# A nanobody against a bacterial DUF1971 protein

Let's begin with the surface our nanobody covered: a patch of strands, loops and a little helix on a bacterial DUF1971 domain-containing protein. Every structure here was computed, and every effect on binding was a model's judgement of the interface, with nothing measured.

Here is the target: MTQDLVGCSLPDGLIATGSSPVFERGTLPAALQQEHSLAEGFWAVLHVLAGSVRFEDLQTGEIRRISAPGRQVICPLAPHRLIADGQFRCRIDFFKSPISEPG

And here is the starting nanobody: EVQLVESGGRLVRTGGSLRLSCAASGLTSEFSVLSWFRQAPGKEREVVADIVIGLGIMWHADFVKGRFTISRDNAKNTVYLQMNSLKPEDTAVYYCARRTFTGGEVYDHWGQGTQVTVSS

Co-folded model of the target and the binder:
Amino acid sequence: MTQDLVGCSLPDGLIATGSSPVFERGTLPAALQQEHSLAEGFWAVLHVLAGSVRFEDLQTGEIRRISAPGRQVICPLAPHRLIADGQFRCRIDFFKSPISEPG
Amino acid sequence: EVQLVESGGRLVRTGGSLRLSCAASGLTSEFSVLSWFRQAPGKEREVVADIVIGLGIMWHADFVKGRFTISRDNAKNTVYLQMNSLKPEDTAVYYCARRTFTGGEVYDHWGQGTQVTVSS
């Protein structure tokens, strides 16, 4: 099975800034299901713990299904959204650059 | 205690630019969302842009179509709204507001607002 997503990679040396609670279809925030992005210097990793969720790259229009156990790295400034059309459990881990960068 | 103080609103000409500031203090939640809202006379408040403090997640309303950009200065605990290509319909009182990322869409703190007026 080659369902691993080819995208941005998580750089070495990032500072973990926190993790979301585990989300399910009924608790996934609506903001994550609409177009959004991470500011420069911020990364996240979506972990699909059970079931599947779809990830839409809004820059290219590509939609990928991420099935448990699966993950998707999310890079800065990449517009995307999650599509919650099935049952799932997922968690998002957040990271930032250790360098003091503007804004 | 969370305190939010907006500044930077003023009169500008159509096509001009303006940067609003929201000085935020007392943010104790790791997942605070700071939002810019606006309210024109006789209209309901509408969300313009969001940023999740500490996580960097940003969202912008479609009607600003790349004209407005939310950002932050971590060193000053300040969130900005850069407003370019201003139109008369952008005339409104702009508010900074706070909610938690996972606590639904209930905003529990609001600033006093700052007036933006865009003249023809």

Numbering runs sequentially along each chain, without an antibody scheme. Each mutant was compared with the parent sequence, meaning the best design up to that point.

## CDR2 and target residues 37 to 39

Our first mutant was I53A+G54Y+M58Y, all in CDR2. Ile53 had no stable contact, Gly54 grazed target Thr17 and Phe42, and Met58 made a backbone-to-backbone hydrogen bond with target Ser37 while resting on Ala39. In silico, affinity declined relative to the parent sequence. No reliable pose emerged, so we cannot single out a substitution.

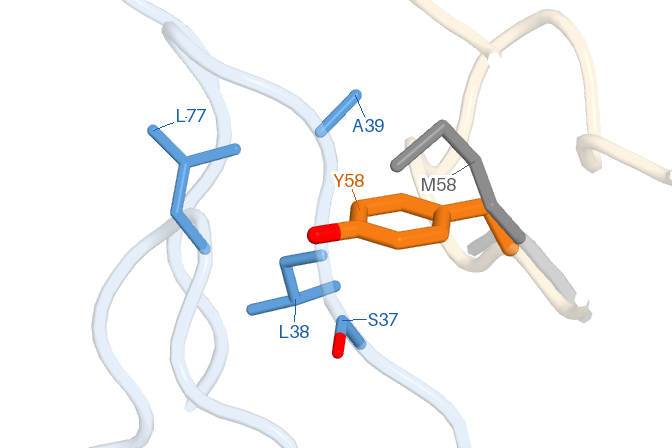
M58Y beside target Ser37, Leu38 and Ala39, with the old side chain gray, the new one orange and target residues blue. Only one of the repeated predictions is pictured each time, with dashes for its possible hydrogen bonds; the text follows the consensus of the predictions, so the two can differ.

In G56F+F101I, the glycine had hydrogen-bonded to the backbone of target Ala39, and the CDR3 phenylalanine had leaned on target Leu32. The predicted interaction lost strength. The binder could not be placed with confidence, perhaps because a ring at position 56 disturbed the backbone pairing, though F101I may have contributed.

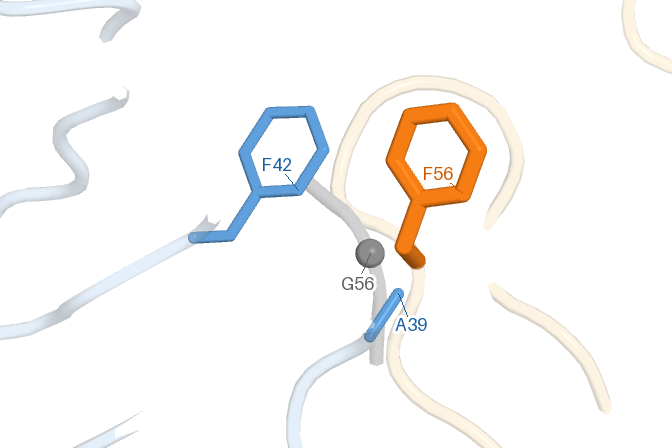
G56F near target Ala39 and Phe42.

G54Y+L55P replaced the glycine skimming target Thr17 and Phe42 and the leucine lying against target Phe94. Here's what that did: it lowered predicted affinity. The pose was uncertain. Losing glycine and adding proline both restrict a backbone, which may have distorted CDR2.

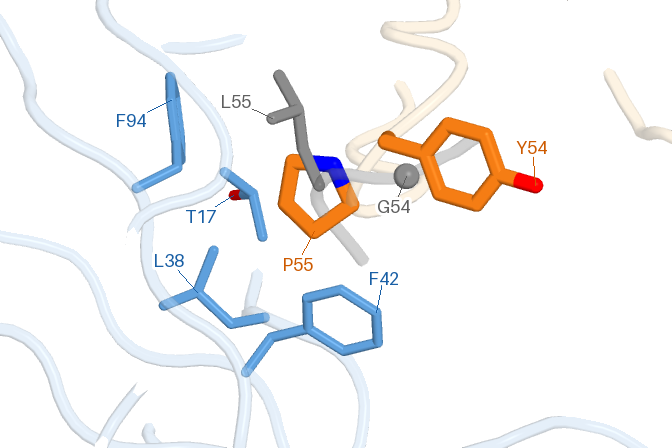
G54Y+L55P with target Thr17, Leu38, Phe42 and Phe94.

## Around target Thr17 and Phe94

Now consider E30R+L55K+F101L. Glu30, in CDR1, had no regular partner, while Leu55 touched target Phe94 and Phe101 touched target Leu32. The model suggested that affinity ended up far higher than before, and this became the parent sequence. Lys55 retained the packing and hydrogen-bonded to the backbone of target Thr17. Arg30 brushed target Gly18 and Ser19, Leu101 met target Pro29, and binder Phe31 reached target Phe94. Lysine's greasy stem and polar tip plausibly suited its surroundings, but the gain belonged to the set.

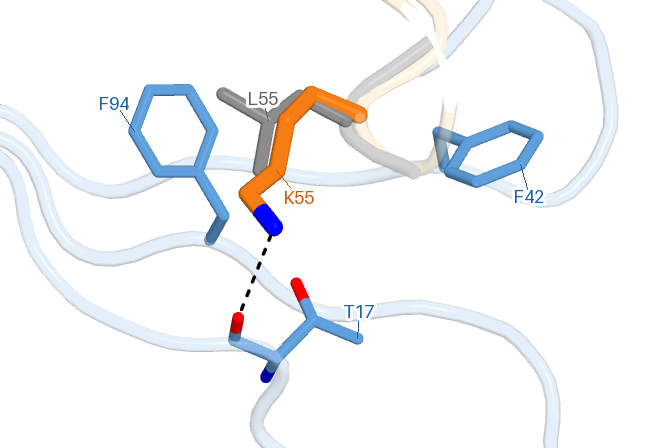
L55K among target Thr17, Phe42 and Phe94.

K55Y exchanged only that lysine, with its bond to target Thr17 and packing against Phe94. Per the model, binding moved downward. Tyrosine touched both target residues but made no hydrogen bond, suggesting that the ring did not repay that loss in this background.

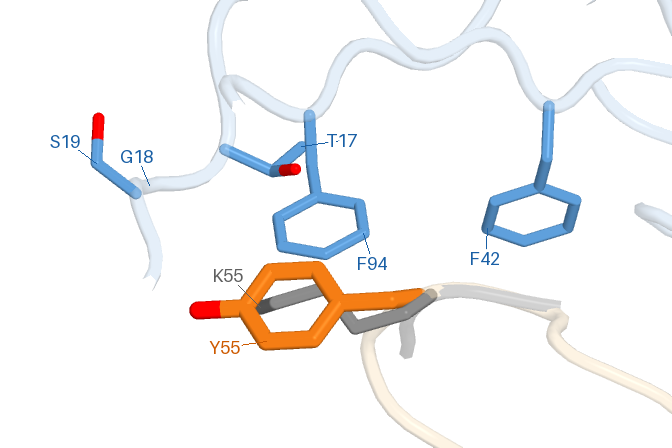
K55Y near target Thr17, Ser19 and Phe94.

F31L+K55N+W59S changed the same lysine and two aromatics. Phe31 had contacted target Ser20 and Phe94, while CDR2's Trp59 had covered target Ala31 and His36 and hydrogen-bonded to the Ala31 backbone. In silico, affinity declined steeply. Leu31 found no lasting contact, Asn55 kept only target Phe94, and Ser59 only target His36. The smaller side chains probably could not span the same gaps.

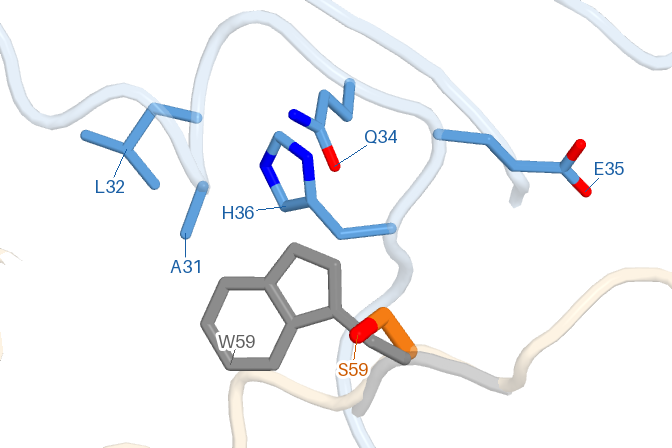
W59S facing target Ala31, Leu32 and His36.

K55R+L101D altered the lysine at target Thr17 and Phe94 and the leucine on target Pro29. The modelled interaction lost strength against the parent sequence. The pose shifted: Arg55 kept the packing without the hydrogen bond, Asp101 had no steady partner, and binder Phe31 and Thr102 left target Phe94 and Phe23, respectively. A carboxylate was probably a poor match for proline's nonpolar ring, although it was not tested alone.

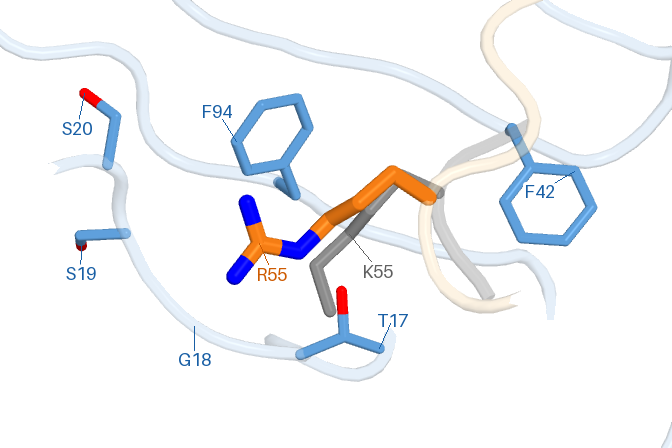
K55R beside target Thr17, Ser20 and Phe94.

## The target's helix and nearby strands

W59K changed just the tryptophan that lay over target His36 and bonded to Ala31 in the helix. What did it do? It sharply lowered predicted affinity. Lys59 instead touched and hydrogen-bonded to target Gln34. Apparently a bond elsewhere could not replace an indole, which offers a broad face and a hydrogen-bond donor together.

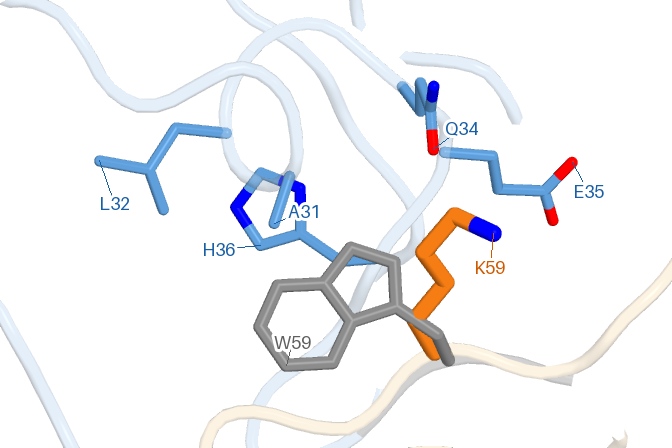
W59K near target Ala31, Gln34 and His36.

Next came R30N+I57Y+M58F. Arg30 had grazed target Gly18 and Ser19, CDR2's Ile57 had sat against target His36 and Phe94, and Met58 had engaged target Ser37 and Ala39. The model put affinity far lower than before. Asn30 lost contact, yet Tyr57 spread across target Leu32, His36, Ser37, Leu38, His80 and Phe94, hydrogen-bonding to His80. Phe58 kept the backbone bond and widened its packing. But notice that binder Trp59 lost its hold on target Ala31 and His36. The added bulk may have displaced something more valuable than it supplied.

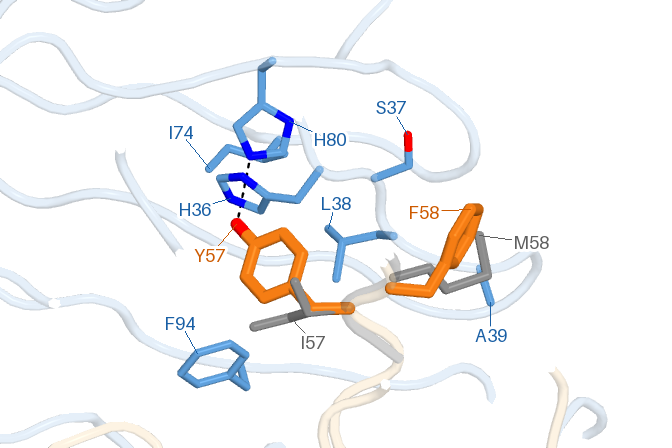
I57Y+M58F among target His36, Ser37, Leu38, His80 and Phe94.

R30L+K55S replaced the arginine near target Gly18 and Ser19 and the lysine spanning target Thr17 and Phe94. Per the model, binding moved a long way downward. Leu30 made only glancing contacts, and Ser55 touched target Phe94 without bonding to Thr17. Binder Met58 and Arg72 gained packing, but Phe31, Leu101 and Thr102 came off target Phe94, Pro29 and Phe23, respectively. The disturbance seemed to spread as far as CDR3.

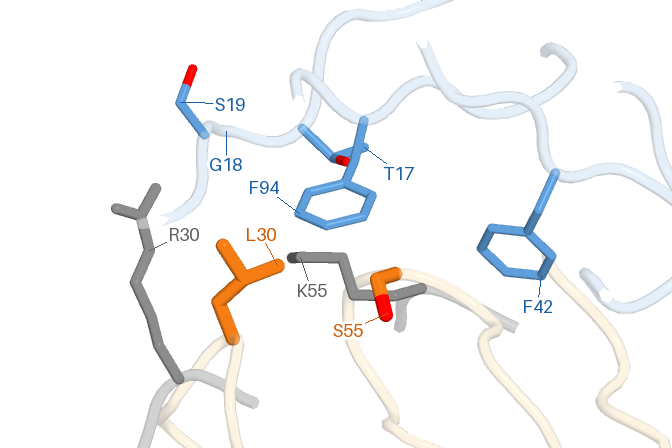
R30L+K55S with target Thr17, Gly18, Ser19 and Phe94.

R30N+G56L+R99T changed that same arginine, the glycine bonded to target Ala39, and CDR3's Arg99, which just reached target Ala31. Computed affinity declined greatly. With no dependable pose, we can only suspect that leucine strained the backbone or that the arginines mattered beyond their light contacts.

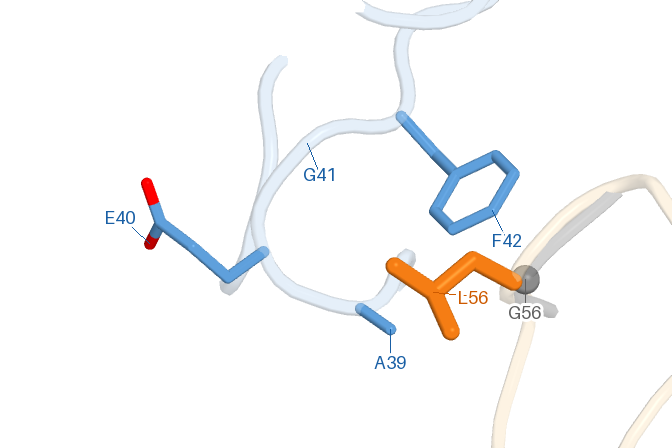
G56L near target Ala39, Glu40, Gly41 and Phe42, with the mutant laid onto the earlier design's pose.

## The CDR3 side

T102L concerned a CDR3 threonine resting on target Phe23. The predicted interaction gained strength, and the substitution was carried forward. Leu102 kept that contact and added target Pro21. A longer, nonpolar side chain likely suited those two hydrophobic rings better.

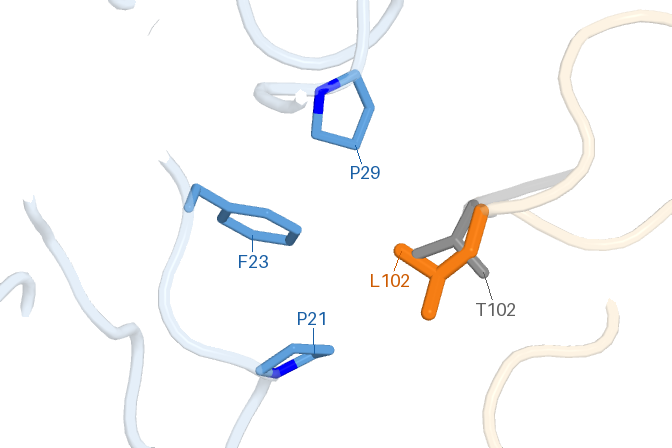
T102L beside target Pro21, Phe23 and Pro29.

R99E reversed the charge of the arginine that lightly touched target Ala31. Its effect was to lower predicted affinity severely. No trustworthy pose remained, and so faint a contact does not explain the drop. Arg99 might have supported the loop's shape or its charge balance.

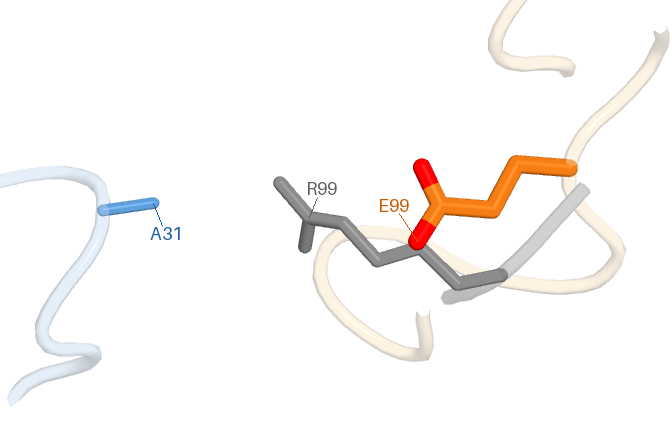
R99E near target Ala31.

## CDR2 and its neighbouring loops

G54R put a long, charged side chain where glycine had skimmed target Thr17 and Phe42. The model suggested that this left affinity much lower than before. It gave no convincing pose. One possibility is that a positive charge directly beside binder Lys55 was unfavorable.

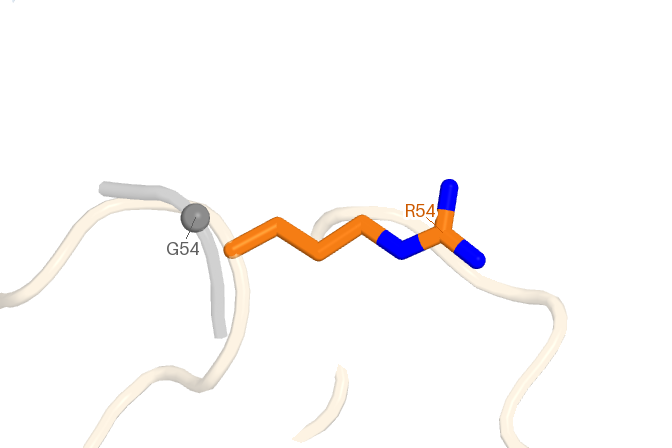
G54R, with no target residue close enough to be drawn.

G56L+I57Q+M58Y rewrote a continuous stretch. Gly56 and Met58 had paired with the backbones of target Ala39 and Ser37, while Ile57 nestled against target His36, Leu38 and Phe94. Per the model, binding moved sharply downward. Placement was unreliable, possibly because the substitutions upset the pairing and put a polar group into a largely hydrophobic spot.

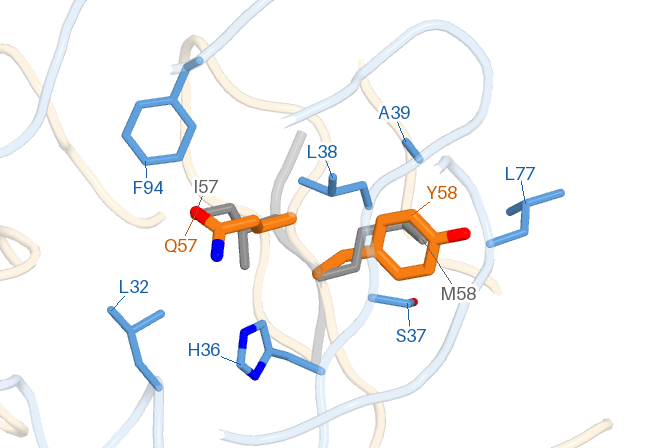
I57Q+M58Y near target His36, Ser37, Leu38 and Phe94, with the mutant laid onto the earlier design's pose.

G54R+K55L changed the glycine grazing target Thr17 and Phe42 together with the lysine engaging target Thr17 and Phe94. In silico, affinity improved, making this the parent sequence. Arg54 only brushed target Phe42, and Leu55 lay against target Phe94. Binder Arg30 switched its hydrogen bond from the backbone of target Ser19 to that of Thr17, framework Arg72 gained target Phe42, and binder Phe31 left target Phe94. Because G54R alone had fared badly, its effect depended on its neighbour. Leucine may have relieved charge repulsion while Arg30 took over the lysine's bond.

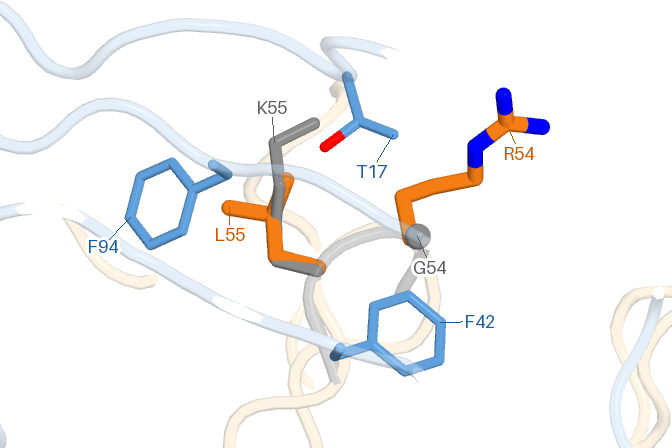
G54R+K55L with target Thr17, Phe42 and Phe94.

In F31R+G56N+L102D, the old residues had touched target Ser20, bonded to target Ala39, and covered target Pro21 and Phe23, respectively. The modelled interaction lost much of its strength. No clear pose survived. Charging two hydrophobic positions could have been responsible, as could losing the glycine.

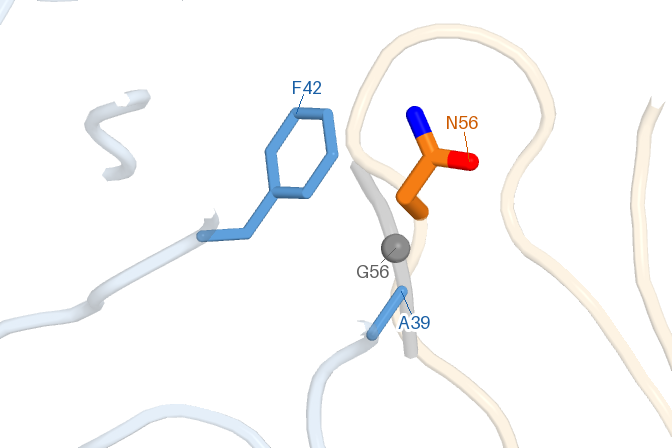
G56N beside target Ala39 and Phe42.

F31H+L101D+L102Y replaced the phenylalanine on target Ser20 and the leucines on target Pro29, Pro21 and Phe23. Here's what happened: predicted affinity fell substantially. The pose shifted, and none of the new residues held a contact. Binder Arg54 replaced Arg30 in bonding to target Thr17, and Ile57 lost target Leu38. Losing CDR3's hydrophobic grip probably let the binder slide.

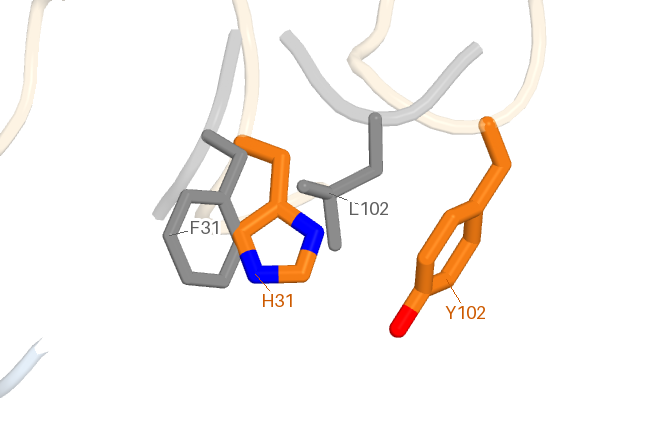
F31H+L102Y, with the old binder laid onto the new pose and no target residue close enough to be drawn.

## The whole interface

The best design overall was E30R+G54R+F101L+T102L, with position 55 back at its starting leucine. Its predicted binding was far better than the starting nanobody's, and its interface was modelled with confidence.

Here is its sequence: EVQLVESGGRLVRTGGSLRLSCAASGLTSRFSVLSWFRQAPGKEREVVADIVIRLGIMWHADFVKGRFTISRDNAKNTVYLQMNSLKPEDTAVYYCARRTLLGGEVYDHWGQGTQVTVSS

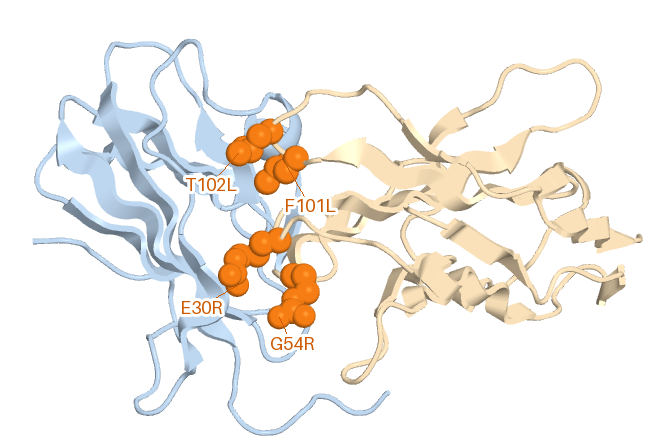
The final complex, with the target pale blue, the binder pale orange and side chains that differ from the start as orange spheres.

So what did this target want? At the centre, the predictions favored binder Gly56 and Met58 pairing with the backbones of target Ala39 and Ser37, a compact hydrophobic Ile57 against target His36, Leu38 and Phe94, and the broad ring of Trp59 on target Ala31 and His36.

Around that, they favored leucines at binder positions 101 and 102 for target Pro29, Pro21 and Phe23, with only the latter tested alone. Position 55 did best with leucine or lysine against target Phe94, with either Arg30 or Lys55 donating a hydrogen bond to the backbone of target Thr17. Binder Phe31 covered target Ser20. The final framework also took part: Lys65 formed a salt bridge with target Glu35, Arg72 formed another with target Glu101, and Asn74 bonded to that residue's backbone.

The predictions argued most directly against lysine at binder position 59, glutamate at 99, tyrosine at 55, and Arg54 beside Lys55. From combined substitutions only, they also discouraged replacing Gly56, putting aspartate at 101 or 102, and crowding 57 and 58 with aromatic rings at the expense of Trp59's contacts.